Designing a nanobody against UPF0102 protein BHW00_08280

A phenylalanine in a loop, just past a run of asparagine and glutamine residues, is the landmark of this site on the target, the UPF0102 protein BHW00_08280 from Clostridia. Beside it lie a helix and another loop bearing charged side chains. The binder is a nanobody of 116 residues. All structures here are computer models, and all binding outcomes are predicted from them rather than measured.

Target sequence: MEKYNYNLGKLGEKIAEKYLIKNKYTIIEKNFYSKQGEIDIIAEEKDTREIVFIEVKTRTNSKYGRPKDAVTINKRKHMYKTARYYLYKNKNNNQFIRFDVIEIIIKGKKDWLNHIKNIEVVEV

Starting nanobody: EVQLVESGGGLVQPGRSLTLSCAASGFTVSLAIMGWYRQAPGKQRELVAAIGGDSITYADSVKGRFTISRDNAKNSIYLQMNSLRPEDTALYYCAADIPRTLRGYWGQGTQVTVSS

Backbone model:
Amino acid sequence: MEKYNYNLGKLGEKIAEKYLIKNKYTIIEKNFYSKQGEIDIIAEEKDTREIVFIEVKTRTNSKYGRPKDAVTINKRKHMYKTARYYLYKNKNNNQFIRFDVIEIIIKGKKDWLNHIKNIEVVEV
Amino acid sequence: EVQLVESGGGLVQPGRSLTLSCAASGFTVSLAIMGWYRQAPGKQRELVAAIGGDSITYADSVKGRFTISRDNAKNSIYLQMNSLRPEDTALYYCAADIPRTLRGYWGQGTQVTVSS
């Protein structure tokens, strides 16, 4: 059960990584961990020089959940705290930041990807 | 309410100078990452310059010609643009990233046109 979900998640992350590189992002770090949570991908968008904190959601069925519903309020809080920890550790405090979700649906040999930019991570 | 109001754009000849201003309200510029972005027709928006704390970043295409500055008393940032080239023609946006909100804010933009 957990090994199947782990392999599906790793496939989703590979798909997201390939998409990001193709779309002018540089991957800075993957699976960044803090006491408050994890960020799946941290990347830089080359033209805007934004640091983008990315949650990757991988599913095998498209009938559950809309893209904007992929990140709960609690997950958004944990993303916020983890991103602040990253920014503190890296001492790069003059780059703009952004939070995104990449949703990937894998169905047999087919997959498709939805990149949701600029999600709000401090929403009450 | 956060607002960013750009001014100082216009039509100038190549080789001349222009200063853009961005007046901010609703937050303190010294506590944010502030920056200038530009977008030319048919191109993606790109960073021009950013200032956060004591750190300043410039796009390679403007290094040595453009200078970003911050005036905390006026709660404003500026972009001094020297040795302007036709390639600098773009809509210039002021941007702010306010750490407590982790949300980007953008002005309406001011047009800079460099032409003979």

Numbering runs sequentially along each chain, without an antibody scheme. At the start, that phenylalanine, target F96, is surrounded by binder I33, Y37, A95 and D97. The binder's framework meets target D47, T48 and R49, its CDR2 meets target N94, and its CDR3 reaches target Y80 and I97. Each step mutates the parent, meaning the best binder so far.

Problem: Binder T57, in CDR2, hydrogen-bonds to target N94. Which way does predicted affinity move with T57K?

Solution: Sharply downward, so the parent stays. The variant cannot be placed reliably on the target. One possible reason is that a long, positive lysine sits badly near target R49.

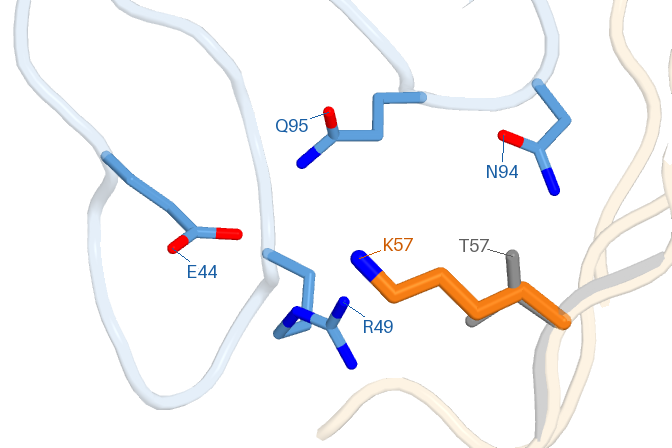
T57K laid onto the parent's pose, with the old side chain gray, the new one orange, and target E44, R49, N94 and Q95 blue. The close-ups each come from a single predicted structure, whose polar contacts are dashed; only those that persist from model to model count as bonds in the text.

Problem: Binder G104, in CDR3, makes no consistent contact with the target. Does G104R favour or disfavour binding?

Solution: It is predicted to favour binding, and the variant becomes the parent. The arginine forms a salt bridge with target E50, lies against target F96 and hydrogen-bonds to the backbone of target I97. It probably suits this spot because its hydrocarbon stem can cover a ring while its charged tip reaches an acid.

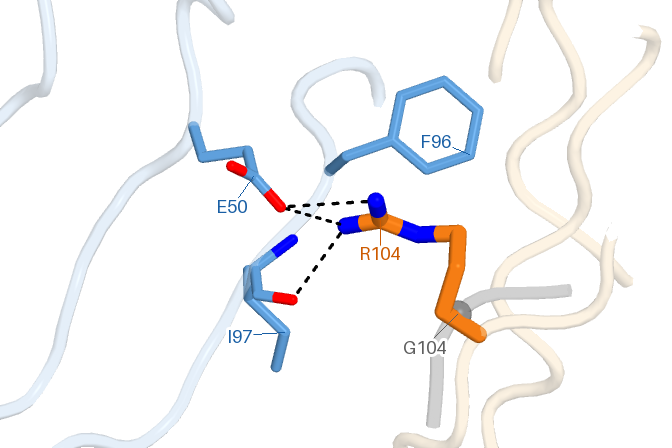
G104R with target E50, F96 and I97.

Problem: In the binder's CDR3, A95 rests against target F96, while T101 has no regular partner. What is A95M/T101V likely to do to binding?

Solution: Diminish it greatly, according to the prediction, so neither mutation is kept. No dependable binding arrangement emerges. Methionine may be too large for the space beside target F96, though the mutations are not tested apart.

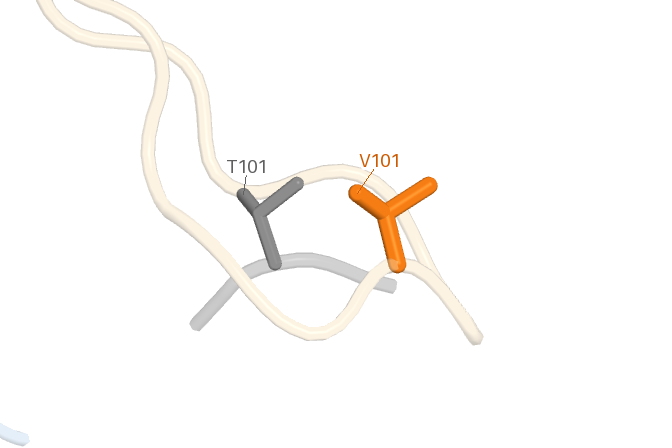
T101V, with no target residue near enough to be drawn.

Problem: Binder R104 engages target E50, F96 and the backbone of I97. Is R104K a gain-of-affinity mutation?

Solution: No, it reduces predicted affinity, and arginine stays. Lysine keeps the backbone hydrogen bond but loses the salt bridge and the contact with the ring, and binder E46 parts from target D47. Positive charge alone seems insufficient without arginine's longer reach and broad, flat tip.

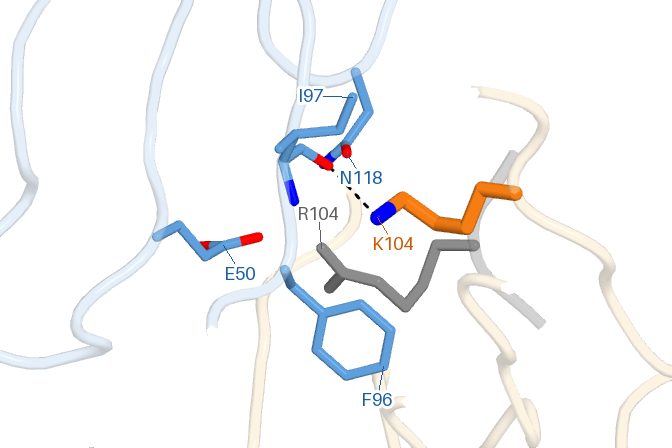
R104K with target E50, F96, I97 and N118.

Problem: Binder M34, in CDR1, only grazes target F96, while binder D97 lies against that ring and hydrogen-bonds to the backbone of target I97. Would M34L/D97W bind more weakly than the parent, or more strongly?

Solution: More weakly, the model predicts, and both are dropped. The leucine still grazes the ring. The tryptophan contacts target L87, F96 and I97 but gives up the hydrogen bond. Target D47 loses its contact with binder E46 and its backbone bond to binder L47, and binder L102 leaves target F99. The bulky indole may unseat the surrounding interface, although M34L could contribute.

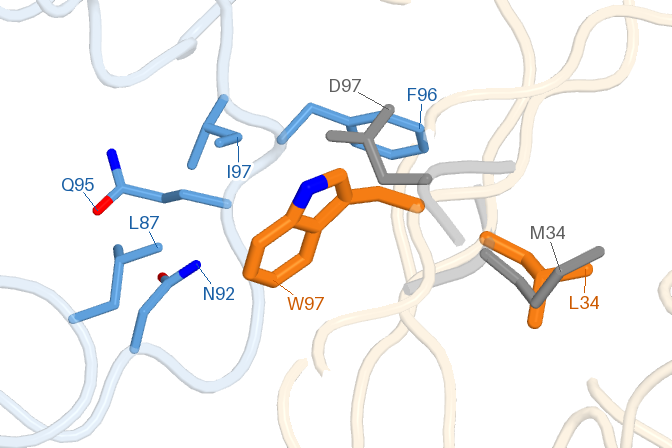
M34L/D97W with target L87, N92, Q95, F96 and I97.

Problem: Binder I33, in CDR1, lies along target N93, N94, Q95 and F96, and binder G52, in CDR2, brushes target N93 and N94. What is the verdict on I33V/G52A: tighter, looser or the same?

Solution: Tighter in the prediction, making this the new parent. Valine lets go of target N93 but keeps the other contacts, and alanine settles against target N94. The hydrogen bond to that asparagine passes from binder T57 to binder S55. Trimming one side chain while enlarging its neighbour may match the loop's contour better.

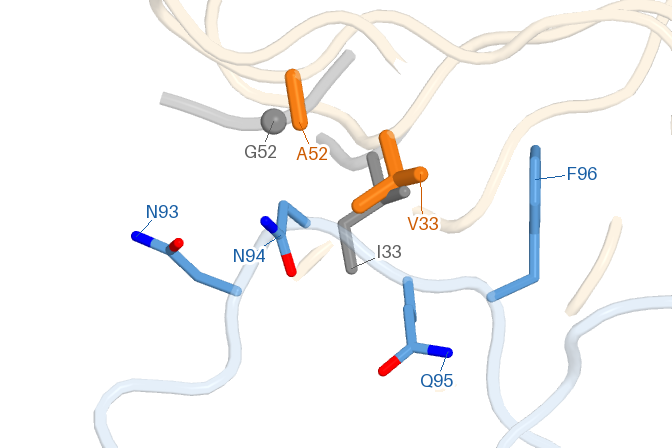
I33V/G52A with target N93, N94, Q95 and F96.

Problem: Binder G35, in CDR1, is just within reach of target F96, and binder S55 touches and hydrogen-bonds to target N94. In which direction does G35L/S55A send the computed affinity?

Solution: Far downward, and the parent stands. The model finds no trustworthy placement. Leucine may crowd a spot that glycine leaves open, and alanine lacks serine's hydrogen-bonding hydroxyl; either could be responsible.

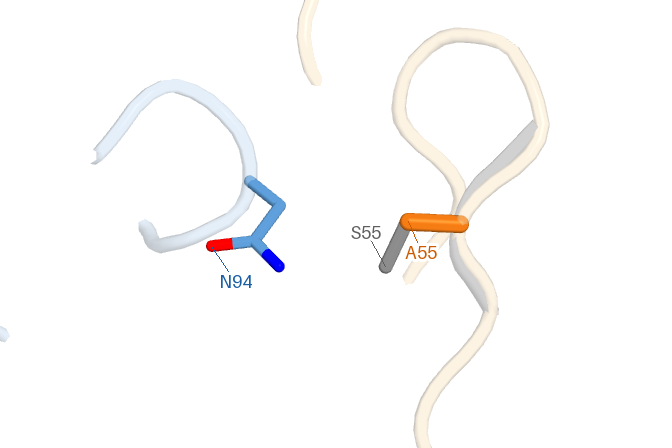
S55A laid onto the parent's pose, with target N94.

Problem: Binder P99, in CDR3, hydrogen-bonds through its backbone to R84 on the target's helix. Does P99I work for or against binding?

Solution: Against it, by prediction, so proline remains. Isoleucine keeps no lasting contact with the target. Since the lost bond came from the backbone, proline's rigid ring probably helps by shaping the loop.

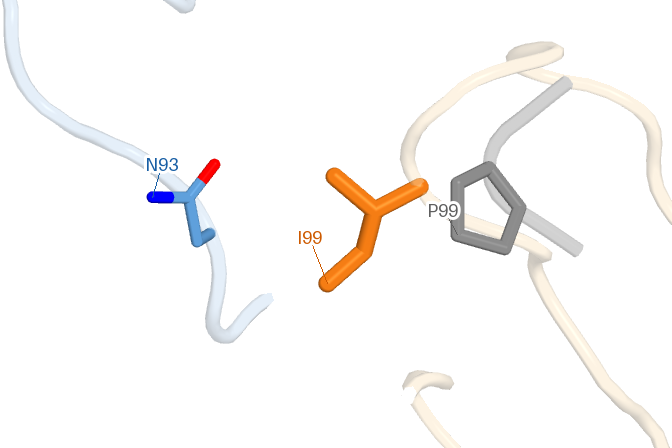
P99I with target N93.

Problem: Binder T57 now only skims target R49, and binder T101 skims target Y80. What effect is T57I/T101S likely to have?

Solution: It is expected to diminish binding and is set aside. Isoleucine makes only glancing contact with target R49, N94 and Q95, and serine has no stable partner. These marginal changes do not explain the result.

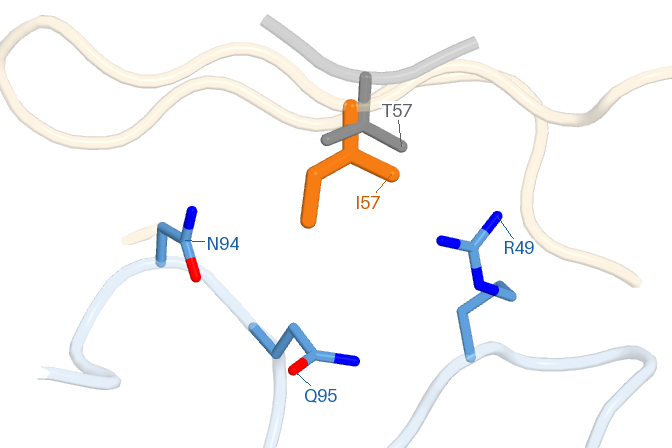
T57I with target R49, N94 and Q95.

Problem: Binder V33 sits against target N94, Q95 and F96. Does the reversion V33I bring a gain in affinity?

Solution: No, computed affinity falls, and valine is retained. Isoleucine regains target N93, so touching more of the target need not help. This step isolates position 33: with binder A52 present, the smaller residue is preferred, perhaps because space is tight.

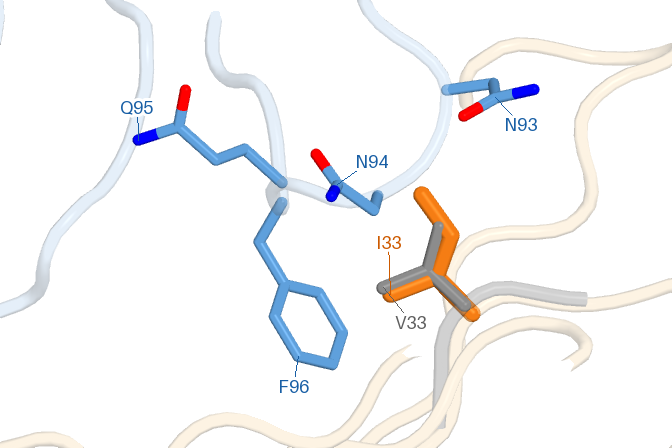
V33I with target N93, N94, Q95 and F96.

Problem: Binder G35 scarcely meets target F96, while binder R104 holds target E50, F96 and I97. Would G35W/R104M be weaker or stronger than the parent?

Solution: Much weaker, the prediction says, and it is discarded. No convincing complex forms in the model. Methionine cannot make the salt bridge, and tryptophan may not fit where glycine was, but their effects cannot be separated.

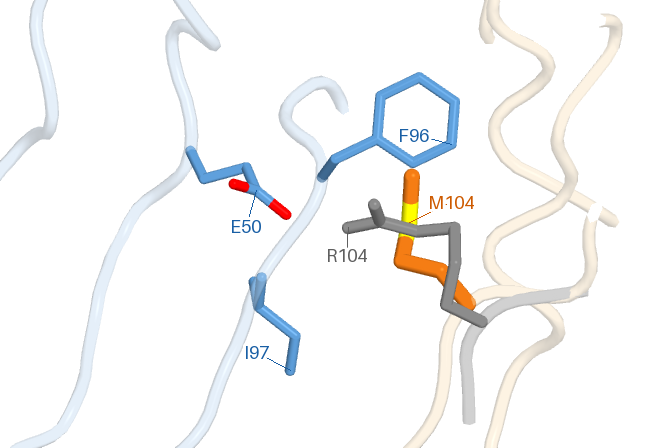
R104M laid onto the parent's pose, with target E50, F96 and I97.

Problem: Binder R104 combines contact with the ring of target F96 and polar bonds to target E50 and I97. Is binding tighter, looser or the same with R104F alone?

Solution: Far looser, as modelled, so arginine stays. Phenylalanine touches target F96 and I97 but makes neither polar bond, and the nanobody shifts. Binder Y37 leaves target T48 to hydrogen-bond with target E50, binder Q44 meets target K117 and bonds to its backbone, and binder E46 loses target D47. Arginine's polar bonds seem to help hold the framework in register.

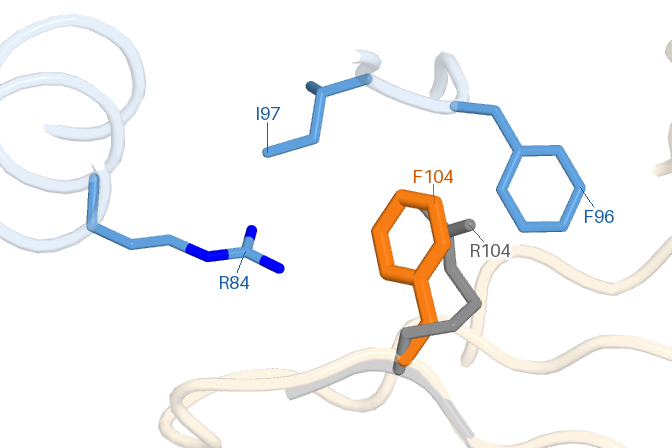
R104F with the parent laid onto the new pose, showing target R84, F96 and I97.

Problem: Binder M34 and G35 both lie at the fringe of target F96. Where does predicted affinity go with M34F/G35W?

Solution: Steeply downward, leaving the parent in place. The variant's position on the target is uncertain. Residue 34 usually points into a nanobody's core, so these large rings could disturb the fold as well as the interface. Every variant enlarging binder G35 fares badly, though always alongside another mutation.

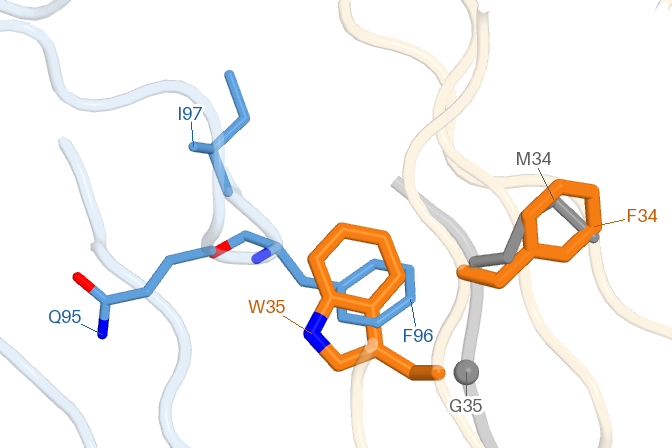
M34F/G35W laid onto the parent's pose, with target Q95, F96 and I97.

Problem: In CDR3, the backbone of binder R100 hydrogen-bonds to target Y80, and binder R104 spans target E50, F96 and I97. Does R100Y/R104F favour or disfavour binding?

Solution: It strongly disfavours predicted binding and is not carried forward. There is no reliable structure to inspect. R104F is already very costly alone, and R100Y does not rescue it; the tyrosine's own effect is unknown.

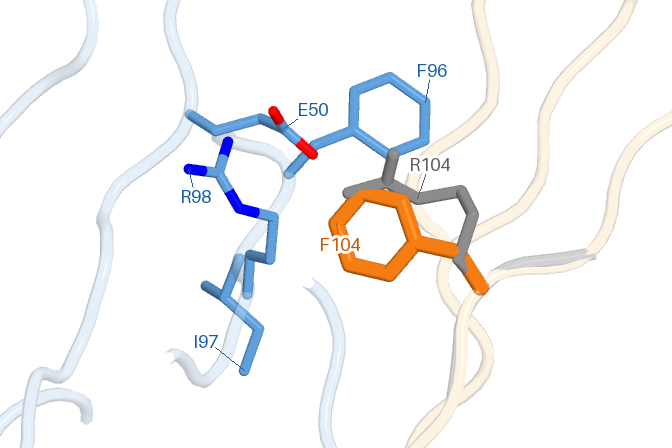
R104F laid onto the parent's pose, with target E50, F96, I97 and R98.

Problem: Binder A96, at the base of CDR3, makes only faint contact with target F96. What is A96I likely to do?

Solution: It is predicted to diminish binding severely, so alanine stays. The model cannot settle on a complex. A branched side chain may crowd the loop's base and displace its neighbours, though no contacts are available to confirm this.

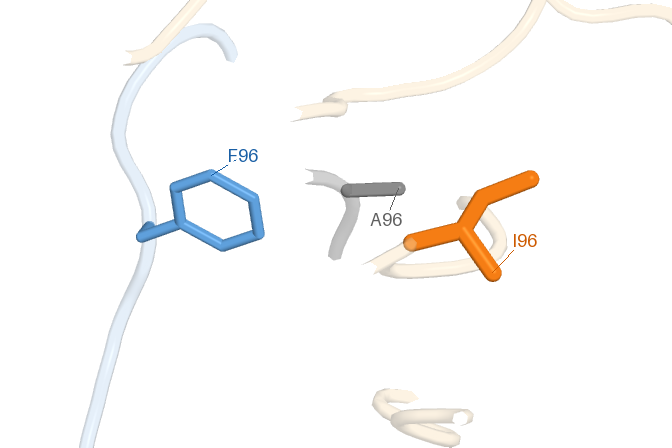
Binder mutation A96I with target F96.

Problem: Binder D97 touches target F96 and hydrogen-bonds to the backbone of target I97. Is D97Q a gain-of-affinity mutation?

Solution: Yes, predicted affinity improves, and this becomes the parent. Glutamine keeps both interactions and also rests against target I97. The backbone of binder R100 gains a hydrogen bond to target R84, while binder L47 loses contact with target F96. A longer, neutral side chain probably suits this hydrophobic patch, provided the hydrogen bond survives, as it does not in the tryptophan variant.

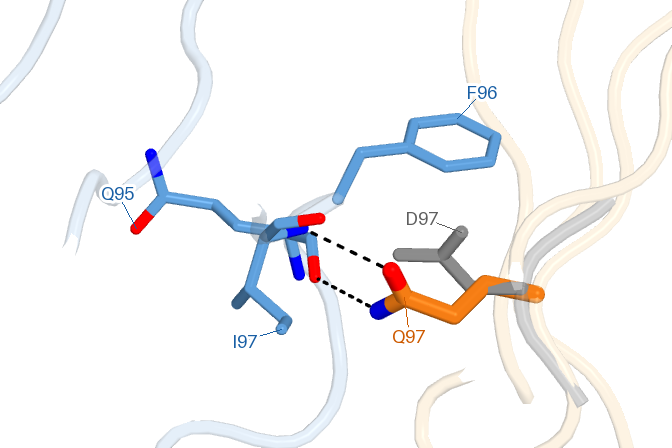
D97Q with target Q95, F96 and I97.

Problem: Binder V33 now contacts target N94 and F96, and binder R104 still engages target E50, F96 and I97. Would V33R/R104F bind more weakly or more strongly?

Solution: Far more weakly, by prediction, and the parent is kept. Binder R33 hydrogen-bonds to the backbones of target N93 and Q95 and lies against target N93 and F96, while binder F104 touches only target F96. The new bonds apparently cannot offset the loss of binder R104, and V33R is untested alone.

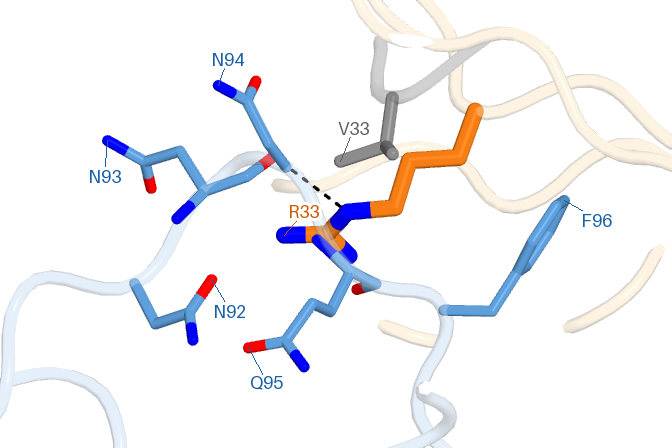
V33R with target N92, N93, N94, Q95 and F96.

The best design overall is I33V/G52A/D97Q/G104R. It is predicted to bind far better than the start, with moderate confidence in its modelled interface.

Final nanobody: EVQLVESGGGLVQPGRSLTLSCAASGFTVSLAVMGWYRQAPGKQRELVAAIAGDSITYADSVKGRFTISRDNAKNSIYLQMNSLRPEDTALYYCAAQIPRTLRRYWGQGTQVTVSS

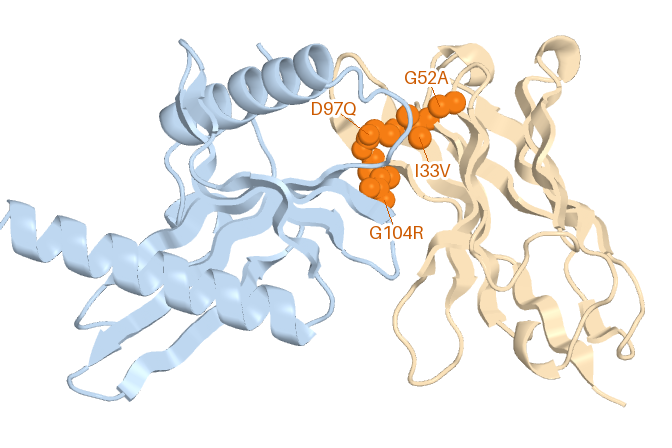
The whole final complex, with the target pale blue, the binder pale orange and side chains that differ from the start as orange spheres.

The predictions favour a binder that encloses target F96 while bonding to the polar groups around it. The clearest preference is arginine at binder position 104, linking target E50, F96 and the I97 backbone. Glutamine at binder 97 combines packing with a hydrogen bond to the same backbone. Against target N94, the favoured binder residues are compact: V33, A52 and a hydrogen-bonding S55.

Unchanged residues carry the rest of the modelled interface. Binder Y37, E46 and L47 hold the target loop from D47 to R49. Hydrophobic binder L102 nestles among target Y80, R84, L87, I97 and F99, and the backbone of binder R100 bonds to the helix. Binder T101 touches target E123, and binder R103 forms a salt bridge with target E120.

The predictions argue against replacing binder R104 or P99, placing lysine at binder 57, or putting a bulky residue at binder 96. Paired mutations suggest, less firmly, keeping binder G35 and A95 small and avoiding tryptophan at binder 97. Around target F96, added size is favoured where it also makes or preserves a polar bond.